# Mutating a minibinder against a Rotaria socialis ADP-ribosyltransferase

The target was an NAD(P)(+)--arginine ADP-ribosyltransferase from Rotaria socialis, possibly a single domain of the protein.

Target sequence: MEFFMRRDELKQRAYTGIAYRGITLSINELDIYKRAVRNESKGVLNFKSFSSASRDPMIALRFATKYPPKENEKIVLFIFEIYAATPTVFSIENISYFPHEREVLILPGSLFIIDSVEENLSMNITTVHLTHWEVPVPFLTKIHQTFRCGKRRFLS

Its binding site combined an exposed strand, whose backbone could pair with another strand, and neighboring helices bearing hydrophobic side chains.

The starting 64-residue minibinder: SFAARVAANRAEFRAIAEEYGADFEESDDGETVTLTIRDDDGRIHIVTLPLDPDESIFNYKELN

Binder residues S56, F58 and Y60 made backbone hydrogen bonds with target N46, V44 and K42. The binder's first helix and its second and third strands met the target helix spanning F139 to F147. All structures and effects described here came from computation, and none was checked in the laboratory.

Each mutant was compared with the parent sequence, meaning the best design up to that point.

## S to A at position 1 and L to I at position 49

Binder S1 had no lasting target contact, while L49, in the third strand, lay against target I143. Predicted binding was unchanged, and neither mutation was kept. I49 reached target F147 as well as I143, but the added contact brought no evident benefit.

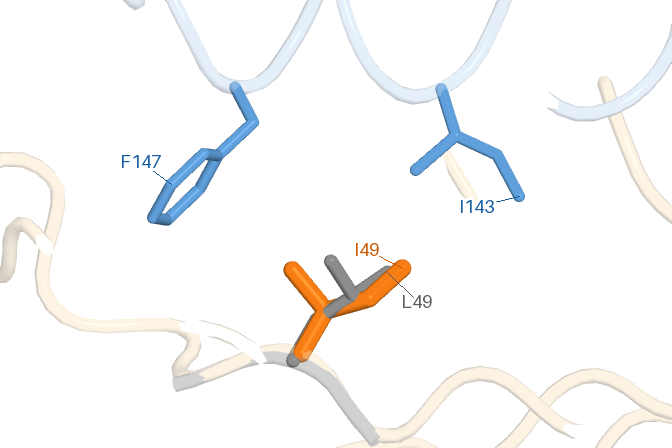
L to I at position 49 beside target I143 and F147, with the old side chain gray, the new one orange and target residues blue. Each close-up shows one of several predicted models, with close polar atoms joined by dashes; the description keeps to bonds found in a majority of the models.

## Y to Q at position 20

Y20, in the binder's first helix, rested against target F139 and K142. The mutation was predicted to stabilize the complex and entered the parent sequence. Glutamine touched the same residues, so the contacts did not explain the gain; a slimmer, flexible side chain may have fitted more easily.

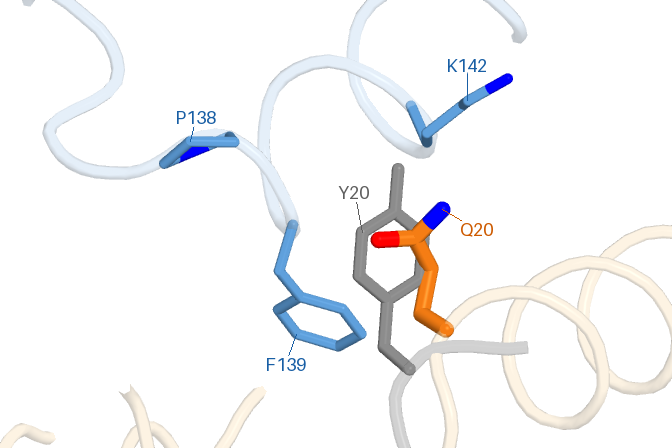
Y to Q at position 20, with target P138, F139 and K142.

## N to Y at position 59

In the binder's fourth strand, N59 only grazed target S41, K42 and G43. Predicted binding improved, and tyrosine was carried forward. It lay against target A36, N39, S41 and G43, where its broad ring probably covered a shallow surface that asparagine could hardly reach.

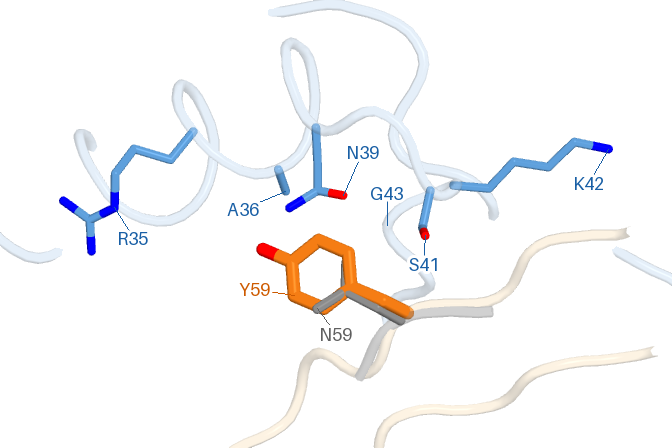
N to Y at position 59, near target A36, N39, S41 and G43.

## D to N at position 39 and I to E at position 57

Binder D39, in the second strand, brushed target V137. I57, in the fourth, sat among target Y33, A36, G43, L45 and I114. The pair was predicted to be very harmful and was dropped. The mutant could not be placed reliably on the target. Burying a carboxylate in a hydrophobic pocket was the likely problem, although neither mutation was tried alone.

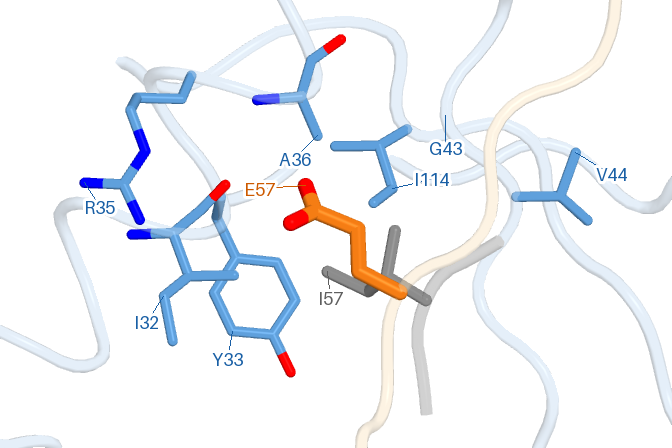
I to E at position 57, overlaid on the parent's pose near target Y33, A36, G43 and I114.

## N to Q at position 9

N9, in the binder's first helix, made no persistent contact with the target. Lengthening it left predicted binding unchanged, so asparagine stayed. Q9 skimmed target T146 and F147, and binder F13 settled against both, apparently to little effect.

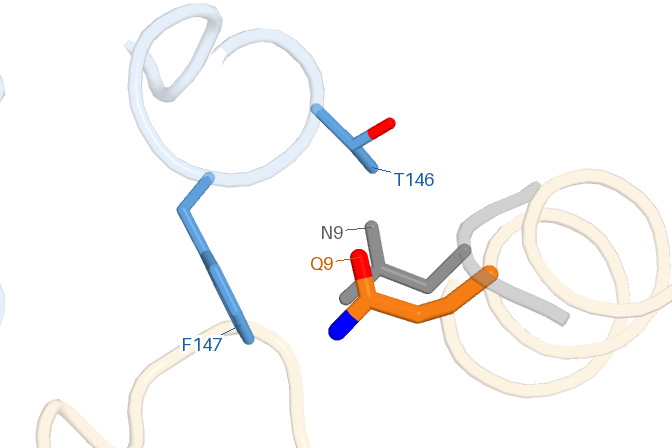
N to Q at position 9, with target T146 and F147.

## E to R at position 12 and L to I at position 35

Binder E12, in the first helix, touched target T146, and L35, in the second strand, touched target F139 and I143. These mutations were predicted to be harmless but no help, and were not adopted. R12 still met T146 despite the reversed charge, while I35 retained only F139.

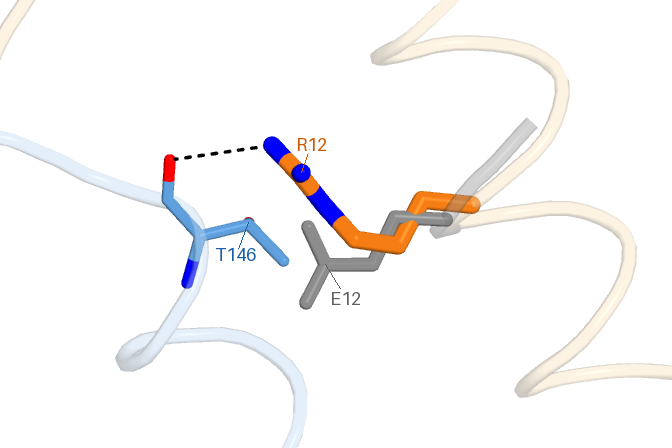
E to R at position 12, beside target T146.

## E to R at position 12 and I to A at position 37

The same charge reversal beside target T146 was paired with shortening binder I37, a second-strand residue that leaned on target F139. This combination was predicted to be helpful, and both mutations joined the parent sequence. Each position kept its partner, and binder Q20 gained contact with target K142. Alanine may have given F139 more room, though this mutant alone could not assign the credit.

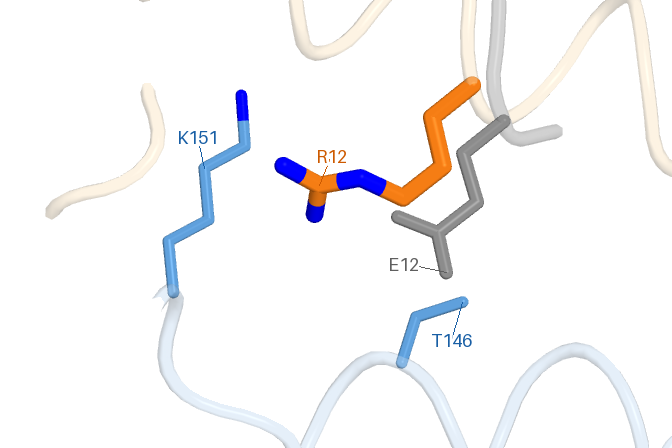
E to R at position 12, with target T146 and K151.

## Y to E at position 59

Binder Y59 covered target A36, N39, S41 and G43. Glutamate reduced predicted binding, so tyrosine remained. E59 formed a hydrogen bond to target N39 but gave up the broader packing. As with asparagine, a smaller polar side chain seemed a poor substitute for the ring.

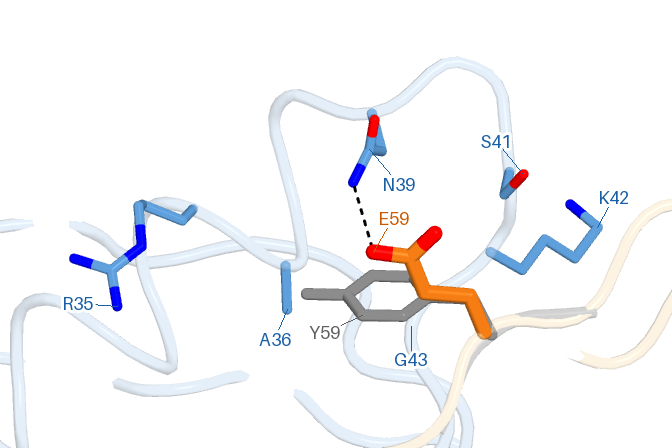
Y to E at position 59, near target A36, N39, S41 and G43.

## F to Y at position 58

F58, in the binder's fourth strand, nestled among target V44, N46, L111, W133 and F147. Adding a hydroxyl was predicted to destabilize the complex, and phenylalanine was retained. Y58 kept the backbone pairing and hydrogen-bonded to target H144, but lost L111, W133 and F147. Binder R12, Q20 and I57 also lost packing, although R12 gained a hydrogen bond to the backbone of target I143. Satisfying the hydroxyl may have drawn the ring from its hydrophobic seat.

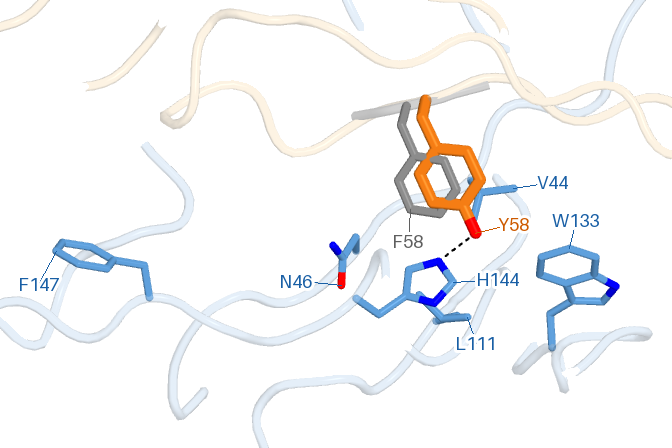
F to Y at position 58, among target V44, L111, W133, H144 and F147.

## L to M at position 35 and D to L at position 54

Binder L35 contacted target F139, and the loop residue D54 lightly brushed target K48. Predicted binding stayed about level, and the parent sequence stood. M35 extended to target I143 as well, whereas L54 had no regular partner. Position 35 appeared to accept several hydrophobic shapes.

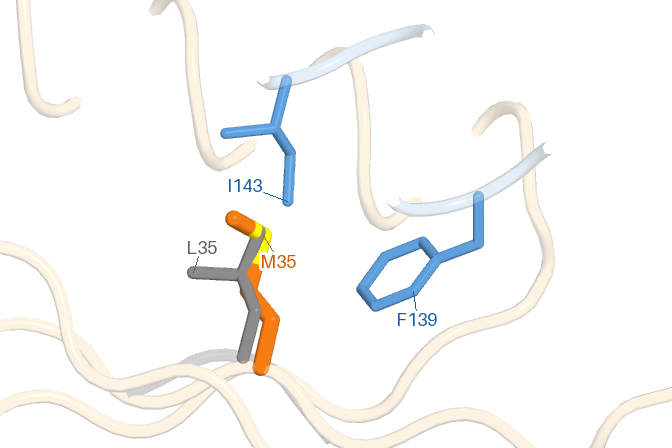
L to M at position 35, with target F139 and I143.

## I to F at position 16

From the binder's first helix, I16 pressed against target K142 and I143. The mutation was predicted to be harmful and was discarded. F16 added target F139, and binder F13 reached target F147, but binder Q20 lost K142 and L35 lost F139. The bulky ring probably made room for itself at its neighbors' expense.

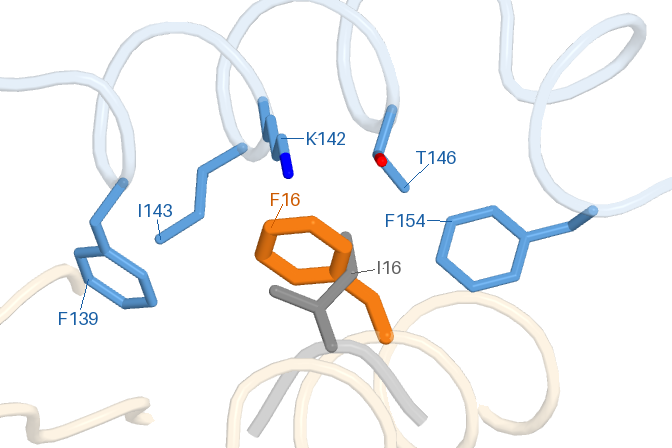
I to F at position 16, near target F139, K142 and I143.

## R to E at position 12

This mutation returned binder R12, which lay against target T146, to the original glutamate. Predicted binding was unchanged, and arginine stayed. E12 kept T146 and formed a salt bridge with target R152, without evident benefit. Because the reversal cost essentially nothing, the earlier gain most likely came from I to A at position 37.

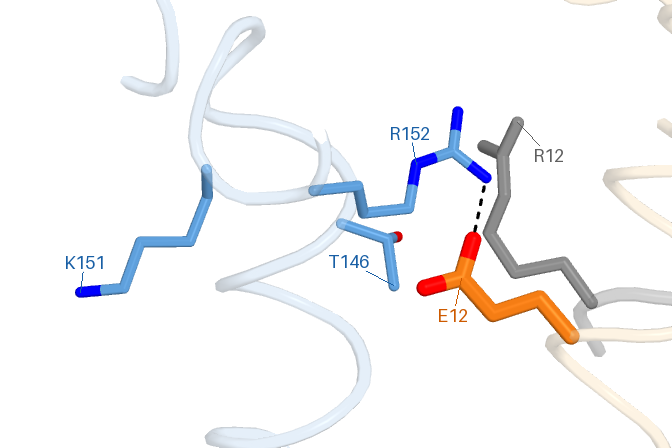
R to E at position 12, with target T146, K151 and R152.

## E to D at position 19

E19, in the binder's first helix, formed a salt bridge with target K142. Shortening it was predicted to be harmless, though the mutation was not kept. D19 scarcely reached the lysine, suggesting that the bridge contributed little, as is common for ion pairs exposed to water.

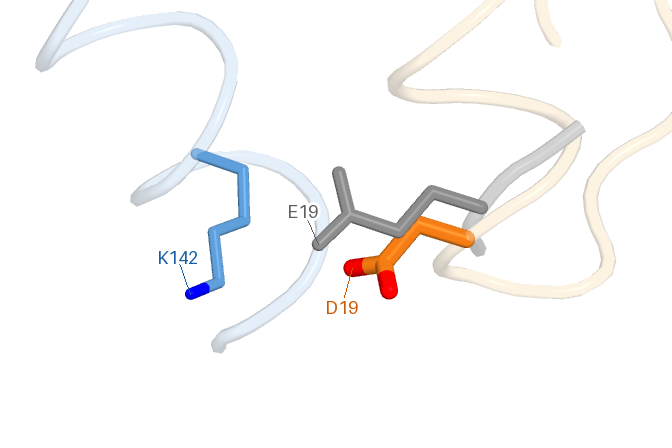
E to D at position 19, beside target K142.

## D to Q at position 54

Binder D54 made only glancing contact with target K48. Removing its charge had no clear effect on predicted binding, and aspartate remained. Q54 found no steady partner, consistent with a position at the fringe of the interface.

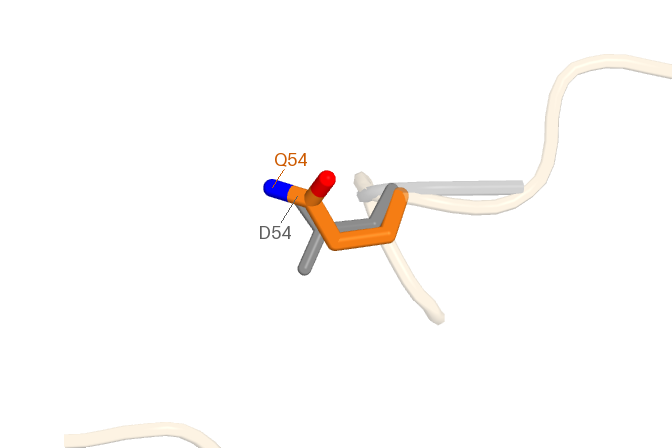
D to Q at position 54, with no target residue close enough to draw.

## Q to N at position 20 and E to K at position 55

Binder Q20 touched target F139 and K142, while E55, in the loop, made a backbone hydrogen bond to target K48. Together the mutations were predicted to be neutral, and neither was adopted. N20 kept only F139, K55 just grazed K48, and binder E19 lost its salt bridge. These contacts with target lysines seemed dispensable.

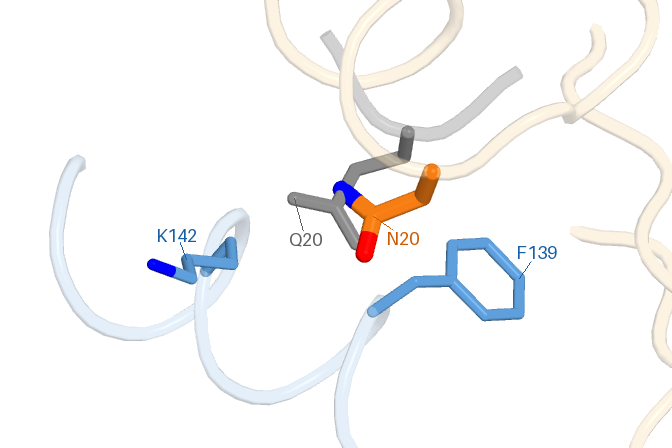
Q to N at position 20, with target F139 and K142.

## E to Y at position 55 and I to F at position 57

Binder E55 had its backbone hydrogen bond to target K48, and I57 filled the pocket of target Y33, A36, L45 and I114. Predicted binding was greatly reduced, and the pair was rejected. The hydrogen bond survived and both rings touched target I32, but F57 lost A36. Phenylalanine may have been too bulky for the pocket, although Y55 could have shared the blame.

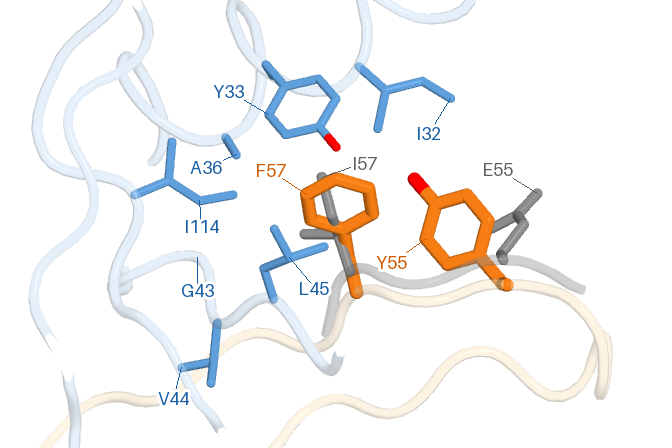
I to F at position 57 and E to Y at position 55, near target I32, Y33, A36, L45 and I114.

## D to W at position 54

A large aromatic residue replaced binder D54, which lay just within reach of target K48. The mutation was predicted neither to stabilize nor to destabilize the complex, and was set aside. W54 made no lasting target contact and presumably faced solvent.

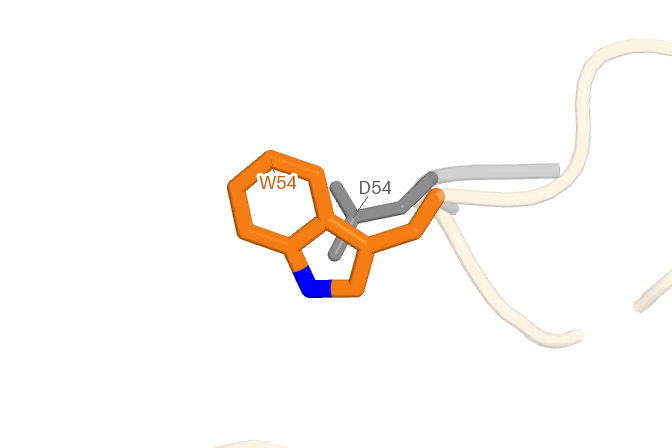
D to W at position 54, with no target residue near enough to show.

## D to H at position 54 and F to H at position 58

Binder D54 skimmed target K48, while F58 lay among target V44, N46, L111, W133 and F147. The histidines were predicted to destabilize the complex and were not kept. H54 had no steady partner. H58 held on to V44 and hydrogen-bonded to target H144 but lost the other packing, and binder R12 and Q20 lost contacts too. Given the tolerance of position 54, the polar ring at 58 was the likelier cause, echoing tyrosine.

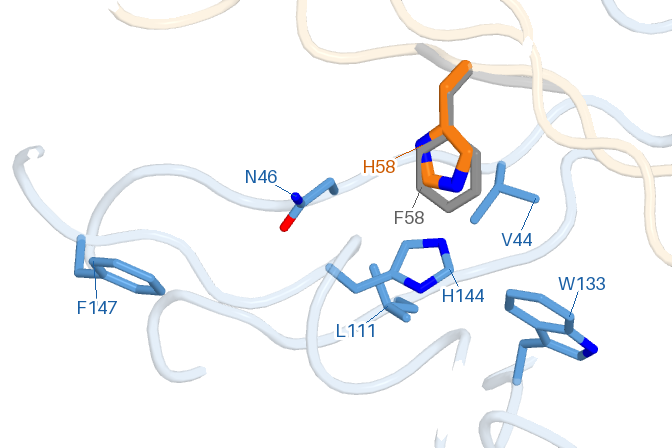
F to H at position 58, among target V44, L111, W133, H144 and F147.

## The final design and what the target favored

The best design overall: SFAARVAANRARFRAIAEEQGADFEESDDGETVTLTARDDDGRIHIVTLPLDPDESIFYYKELN

It carried E to R at position 12, Y to Q at position 20, I to A at position 37 and N to Y at position 59. Predicted binding was greatly improved over the start, and the interface was modelled with confidence.

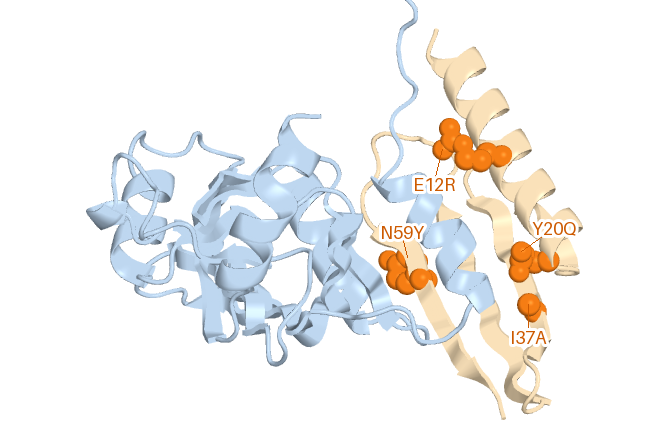
The final complex, with the target pale blue, the binder pale orange and side chains that differ from the start as orange spheres.

The predictions favored a binder strand paired with the backbone of target K42, V44 and N46. On it they favored isoleucine at 57 for the pocket around target Y33 and L45, phenylalanine at 58 against target L111, W133 and F147, and tyrosine at 59 across target A36 to G43. Mutants with polar rings at 58 or glutamate at 59 fared worse despite new hydrogen bonds. Charge or extra bulk at 57 also looked best avoided, though that evidence came from double mutants.

Against target F139, K142 and I143, the predictions favored modest side chains: isoleucine over phenylalanine at binder position 16, glutamine over tyrosine at 20, and alanine over isoleucine at 37. Binder positions 12, 19 and 54 tolerated the substitutions tried, and salt bridges at 12 or 19 offered little predicted advantage.